# Refining a nanobody against a Lentibacillus LexA DNA-binding domain protein

The site on this target, a LexA repressor DNA-binding domain-containing protein from Lentibacillus, mixes greasy side chains with charged groups and exposed loop backbone. A binder has to cover the nonpolar parts without stranding polar atoms that would otherwise hydrogen-bond to water.

Target sequence: MQLSDFERKLVTILKHNNKKGKVPSIRELEVRSGHSSDEIQKSVNDLINRNWIEENNGEWIVKNKLF

Starting nanobody: QVQLVESGGGLVQAGGSLRLSCAVSGRLLVNTYVGWFRQAPGKEREFVAGIRLFSGSSYVADSAKGRFTISRDNAKNSVYLQMDSLKPEDTALYYCAATNRPKGPGPTEPSEYDYWGQGTQVTVSS

Computed backbone of the complex, before any changes:
């Protein structure tokens, strides 16, 4: 499966926050990704459907490659 | 810190409609949850409906199902409560509230919310 540059950046940011046990702010995601909250949400929904991300209690968790 | 400002309250006849707005600002997380509560004189605050601000998944209390709809606008960081088929018993001060640490699918207790608006009055006349 290929990720776009935006999708790869987003996954990287989320994975980093997941490892630190932090819930990112939406503003942090906007600033670091260069995309709006609507674009981020649309991309996250697509990544969930493609099994890169799962949503757990409103948090976005990057899935392990062993899965 | 999260700040909330309610608007859209007023006087309406029974059977009418109102749309309440809640402008949300401050440090908003991907899991931020916003809820509407109401309090009639002499009663405790009662959960009406709630929504995950960014995902849009929502929950509506049984007393409001079929009459009230909750929604949000990500671009404006705003939450709306559309209230249709209003009854005199809907008369109350309506608050929006937020938490950045929601537990479970939809926190319904006032103690689960860390930030509160000042409220907007809804009065339904018969």
């Amino acid at each position: 499966m290929q990720l776009s540059d935006f999708e790869r950046k987003l996954v990287t940011i989320l994975k980093h926050n997941n490892k630190k046990g932090k819930v990112p702010s939406i503003r942090e995601l906007e600033v670091r990704s260069g995309h709006s909250s609507d674009e981020i949400q649309k991309s996250v929904n697509d990544l969930i459907n493609r099994n890169w991300i799962e949503e757990n209690n409103g948090e976005w968790i990057v899935k392990n490659k062993l899965f | 810190q999260v700040q909330l400002v309610e608007s859209g309250g007023g006087l309406v006849q029974a059977g009418g409609s109102l749309r309440l707005s809640c402008a949300v600002s401050g440090r908003l997380l991907v899991n931020t949850y916003v809820g509407w509560f109401r309090q009639a004189p002499g009663k405790e605050r009662e959960f009406v409906a709630g929504i995950r601000l960014f995902s849009g998944s929502s929950y509506v209390a049984d007393s409001a199902k079929g009459r009230f709809t909750i929604s949000r606008d990500n671009a404006k960081n705003s939450v709306y409560l559309q209230m249709d088929s209003l009854k005199p018993e809907d008369t109350a001060l309506y608050y929006c509230a937020a938490t950045n640490r929601p537990k479970g699918p939809g926190p319904t207790e006032p103690s689960e919310y860390d930030y509160w608006g000042q409220g907007t009055q809804v009065t339904v006349s018969s």

Numbering runs sequentially along each chain, without an antibody numbering scheme. All structures and outcomes here come from computational prediction, and real binding may differ.

At the start, the nanobody's CDR1 loop lies along target residues Val23 to Ile26 and reaches Trp60, while CDR2 meets Ile26, Gln41 and Asn57. Each candidate is compared with the baseline, the best design so far. Edits always refer to the nanobody.

1. The first candidate combines N31L in CDR1 with R52L in CDR2. Asn31 rests against the target's Val23, Gly58 and Glu59, while Arg52 touches Asn57 and Gly58 and hydrogen-bonds to the Asn57 backbone. The result is a large predicted loss, with no reliable placement of the nanobody. Leucine side chains cannot hydrogen-bond and may suit this polar edge poorly, though either edit could be responsible.

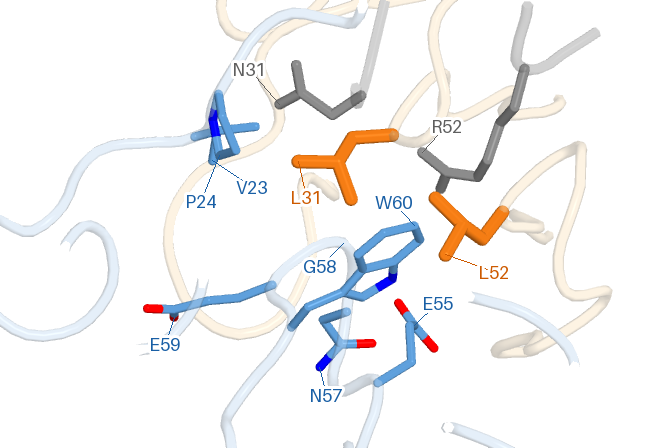
N31L and R52L near target Val23, Asn57, Gly58 and Glu59, with old side chains in gray, new ones in orange and target residues in blue. The close-ups each come from a single predicted structure, whose polar contacts are dashed; only those that persist from model to model count as bonds in the text.

2. Next come V30Y in CDR1 and G104Y in CDR3. Val30 contacts target Pro24 and Trp60 and makes a backbone-to-backbone hydrogen bond with Pro24; Gly104 only grazes Asn57. Predicted affinity increases, and both edits enter the baseline. Tyr30 keeps the old contacts, adds target Val23, Leu29 and Glu59, and hydrogen-bonds to the Trp60 backbone. Tyr104 lies against Asn57 and Gly58, its backbone bonding to Asn57. Elsewhere, binder Phe54 gains target Ile40, and binder Asn31 loses Gly58. Broader coverage may explain the gain, but neither edit can be credited alone.

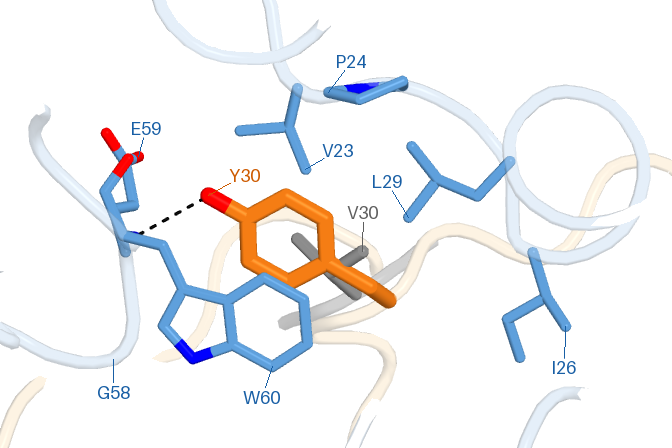
V30Y among target Val23, Pro24, Leu29, Glu59 and Trp60.

3. L28A shortens a CDR1 residue whose one contact is a main-chain hydrogen bond with target Ile26. The edit is computed to be strongly unfavorable. Ala28 retains that bond, and the backbone of binder Ser55 even gains one to target Gln41, so the contacts do not explain the loss. Leucine's bulk may help support the loop.

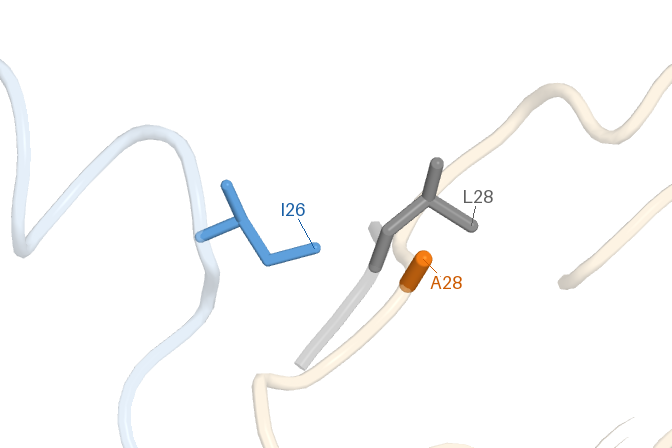
L28A beside target Ile26.

4. Y30F removes the hydroxyl from the tyrosine that sits among target Val23, Pro24, Leu29, Glu59 and Trp60. The modelled interface deteriorates sharply, and no dependable binding arrangement emerges. Phenylalanine cannot make the side-chain hydrogen bond to the Trp60 backbone, which suggests that a ring this large needs a polar anchor here.

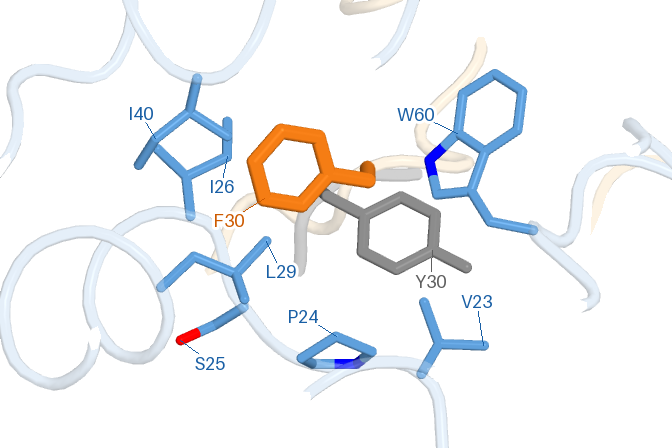
Y30F with target Val23, Pro24, Leu29 and Trp60.

5. In CDR2, F54L replaces a ring that touches target Ile26, Ser37, Ile40, Gln41 and Trp60. This is predicted to be beneficial, and Leu54 is carried forward. It contacts just Ser37 and Trp60, while binder Arg27 newly meets target Ser25. A smaller hydrophobic side chain may let the neighboring loops settle more comfortably; touching more residues need not mean fitting better.

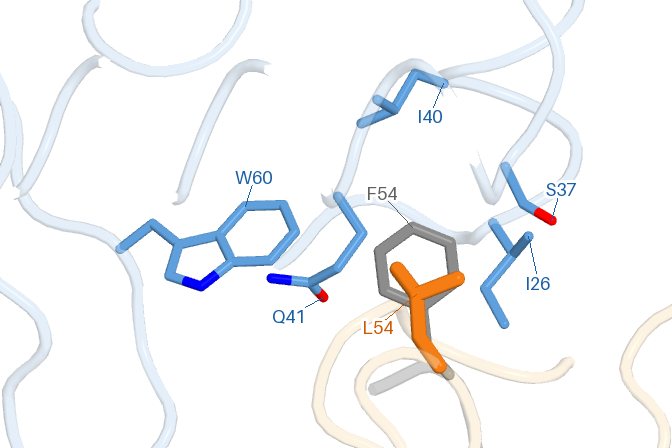
F54L facing target Ile26, Ser37, Ile40, Gln41 and Trp60.

6. Y30D puts a short acid in place of the ring that covers target Pro24, Leu29 and Trp60. Predicted affinity decreases steeply, and the nanobody's position becomes uncertain. Burying a carboxylate among nonpolar groups probably costs more in lost hydration than this patch can repay.

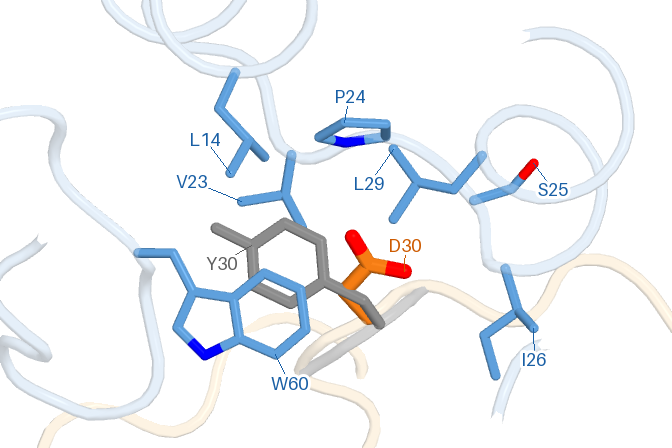
Y30D laid onto the earlier design's pose, near target Pro24, Leu29 and Trp60.

7. This candidate pairs Y30N with L54A. Both original residues touch target Trp60, with Tyr30 also covering Pro24 and Leu29, and Leu54 meeting Ser37. A large loss is predicted, without a trustworthy model of the complex. Shrinking both side chains plausibly uncovers the tryptophan, though their separate effects are unknown.

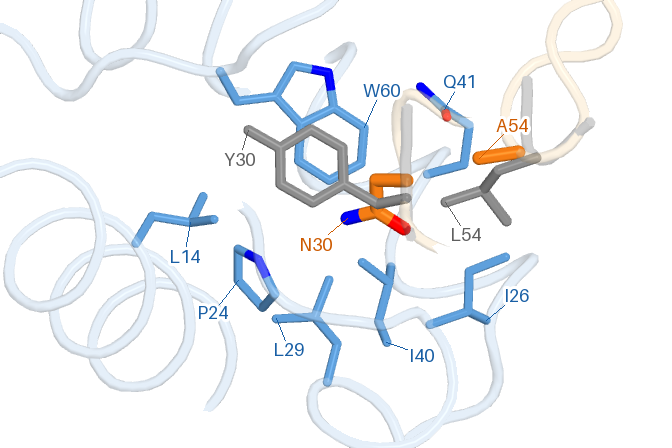
Y30N and L54A laid onto the earlier design's pose, near target Pro24, Leu29, Gln41 and Trp60.

8. L28V and Y30L both place aliphatic side chains in CDR1. Leu28 pairs its backbone with target Ile26, and Tyr30 hydrogen-bonds to the backbones of Pro24 and Trp60. The combination is predicted to be highly deleterious, leaving the binding mode unresolved. Lost bulk at 28 or the lost ring and hydroxyl at 30 could each be the cause.

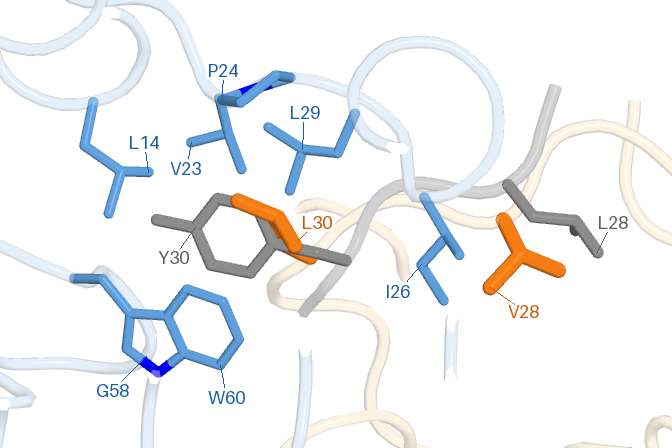
L28V and Y30L with target Pro24, Ile26, Leu29 and Trp60.

9. Y104L alters a CDR3 tyrosine that, in the current baseline, only brushes target Asn57. The edit is predicted to be neutral, so Tyr104 stays. Leu104 does rest against Asn57, but a contact at the rim of the site seems to be worth little.

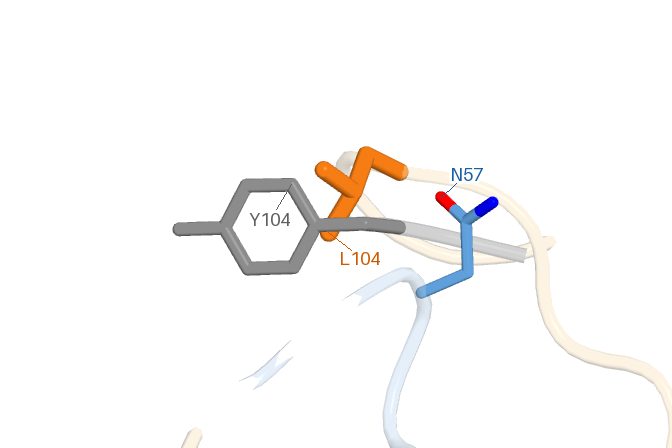
Y104L next to target Asn57.

10. Y30V restores the starting residue in place of the tyrosine spanning target Val23, Pro24, Leu29, Glu59 and Trp60. Predicted affinity is essentially unchanged, and the baseline keeps Tyr30. Val30 holds the Pro24 backbone bond and touches Pro24, Leu29 and Trp60. Binder Asn31 regains target Gly58 and Glu59, and binder Arg52 hydrogen-bonds to Asn57, while binder Ser55 loses contact with Gln41. These shifts may compensate for the missing ring. With a compact valine here, the tyrosine's extra hydrogen bond appears dispensable.

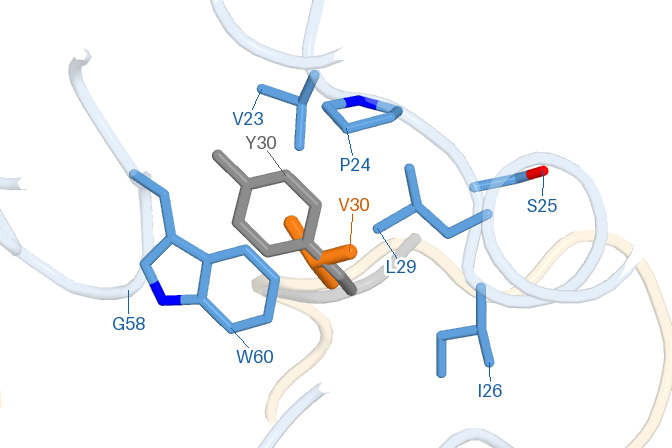
Y30V with target Val23, Pro24, Leu29 and Trp60.

11. L28H introduces a polar ring where leucine's main chain bonds to target Ile26. The edit is computed to be very unfavorable, and the nanobody cannot be placed with confidence. Since alanine also fares badly, the position seems to need both bulk and aliphatic character.

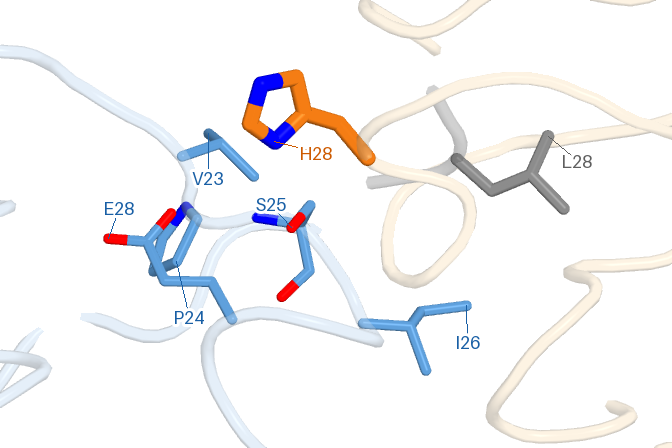
L28H laid onto the earlier design's pose, near target Ser25, Ile26 and Glu28.

12. Y104H exchanges the tyrosine skimming target Asn57 for a smaller ring. The modelled interface is about as good as before, and the edit is not kept. His104 has no lasting contact with the target. Three quite different side chains thus perform alike, as one would expect of a peripheral position.

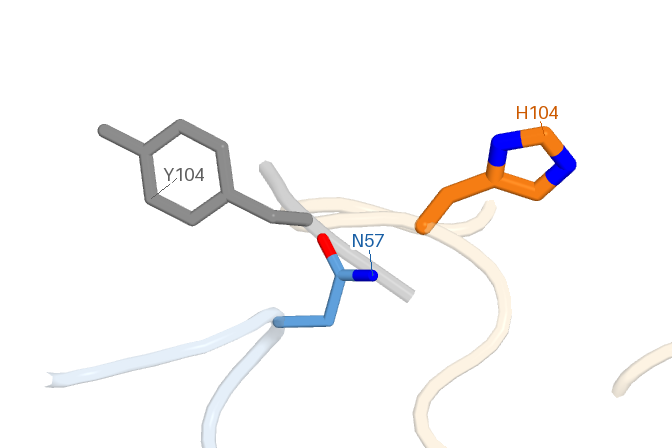
Y104H near target Asn57.

13. Y30L now appears alone, replacing the tyrosine that lies over target Pro24, Leu29 and Trp60. It brings a large predicted loss and no settled binding geometry. This edit is enough to account for candidate 8, so the effect of L28V remains unknown. Hydrophobicity alone does not seem to satisfy position 30: leucine branches farther from the backbone than valine and may fit poorly, while lacking tyrosine's anchor.

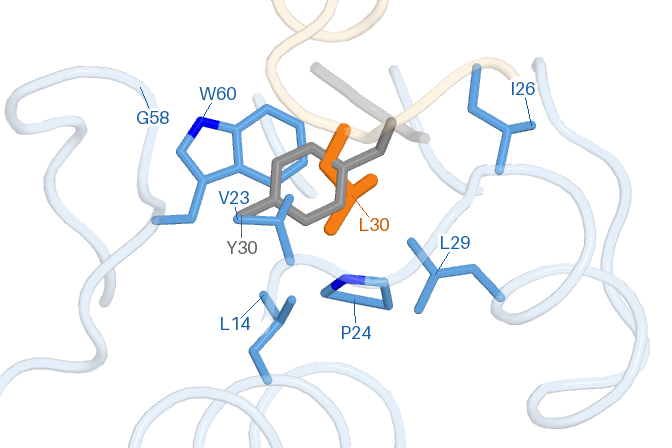
Y30L among target Val23, Pro24, Leu29 and Trp60.

14. N31D turns an amide into an acid of similar size, at a CDR1 position now touching only target Val23. Predicted affinity decreases greatly, and the model finds no convincing complex. The target's Glu59 is close by, so repulsion between the carboxylates is a likely reason.

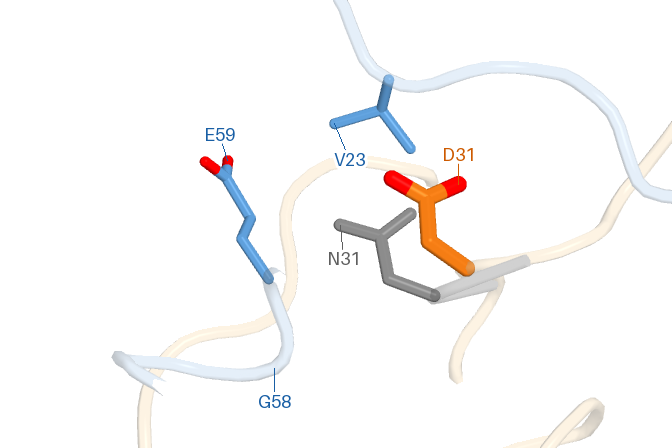
N31D laid onto the earlier design's pose, near target Val23, Gly58 and Glu59.

15. T99V swaps a hydroxyl for a methyl in a CDR3 residue with no persistent target contact. The modelled interface improves, and Val99 joins the baseline. The valine stays clear of the target too, but binder Arg101 now forms a salt bridge with target Glu59, hydrogen-bonds to the Gly21 backbone and leans on Val23. The effect is probably indirect, with valine favoring a loop shape that presents the arginine.

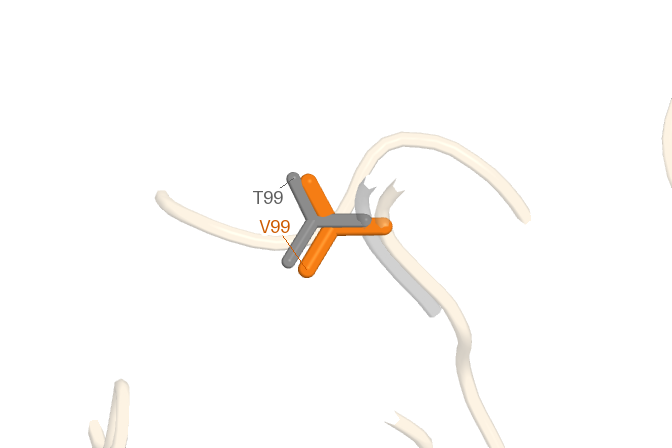
T99V, with no target residue close enough to be drawn.

16. L28I changes the branching of the residue whose backbone pairs with target Ile26. The effect is computed to be neutral, and Leu28 remains. Ile28 preserves the hydrogen bond and also nestles against Ile26. Its tolerance supports the idea that a large aliphatic side chain is what matters here.

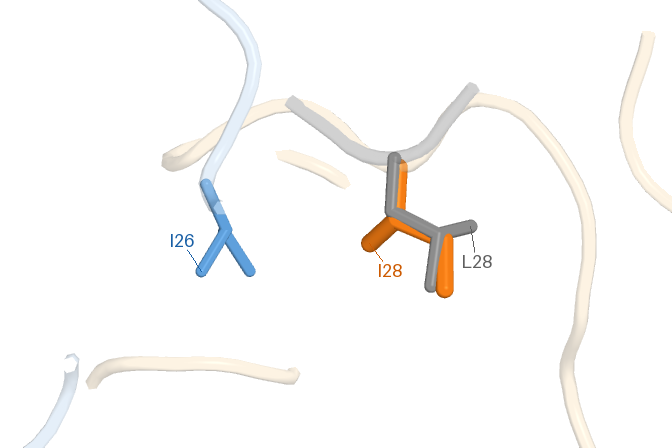
L28I beside target Ile26.

17. P102A and E109D both fall in CDR3. The Pro102 backbone hydrogen-bonds to target Asn57, whereas Glu109 makes no regular contact. The pair is predicted to be deleterious and is dropped. Ala102 loses the bond and only grazes Asn57 and Gly58, Asp109 stays off the target, and binder Asn31 gains a hydrogen bond to the Gly58 backbone. Removing proline's rigidity may loosen the loop, although E109D could contribute.

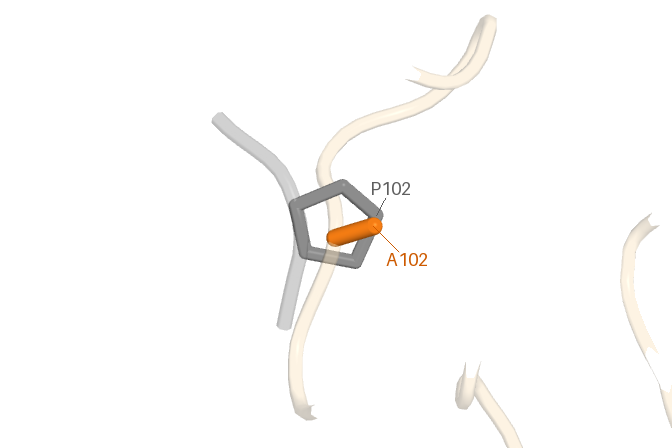
P102A, with no target residue close enough to be drawn.

The best design overall is candidate 15, carrying V30Y, F54L, T99V and G104Y. It shows a large predicted gain over the start, and its interface is modelled with moderate confidence.

Final sequence: QVQLVESGGGLVQAGGSLRLSCAVSGRLLYNTYVGWFRQAPGKEREFVAGIRLLSGSSYVADSAKGRFTISRDNAKNSVYLQMDSLKPEDTALYYCAAVNRPKYPGPTEPSEYDYWGQGTQVTVSS

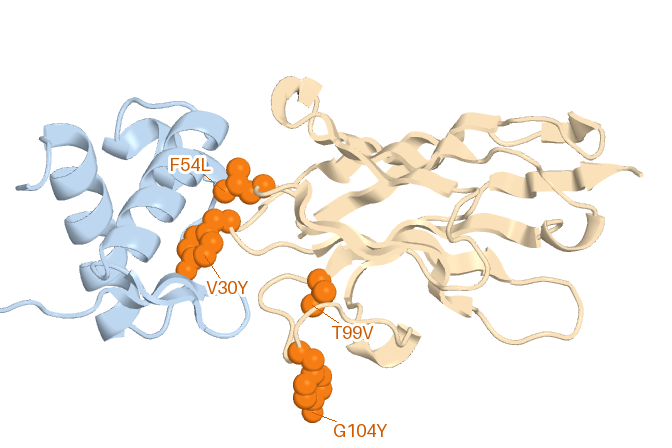
The whole final complex, with the target in pale blue, the nanobody in pale orange and the side chains that differ from the start as orange spheres.

For this target, the predictions favor a CDR1 whose backbone at positions 28 and 30 hydrogen-bonds to target Ile26 and Pro24, with binder Leu29 against Val23 and Ser25. Position 28 suits leucine or isoleucine, and position 30 suits tyrosine or valine over the nonpolar patch around target Trp60. At binder position 54, leucine is preferred to phenylalanine beside that same tryptophan.

Around this core, the favored contacts are mostly polar. Binder Arg101, apparently helped by Val99, pairs with target Glu59, the backbones of binder Pro102 and Lys103 bond to Asn57, and framework Asn74 bonds to target Asp38. Position 104 accepts tyrosine, leucine or histidine. The predictions argue against alanine or histidine at 28, against phenylalanine, leucine or aspartate at 30, and against an acid at 31. They also advise caution in replacing Arg52 or Pro102, although each was changed only alongside another edit.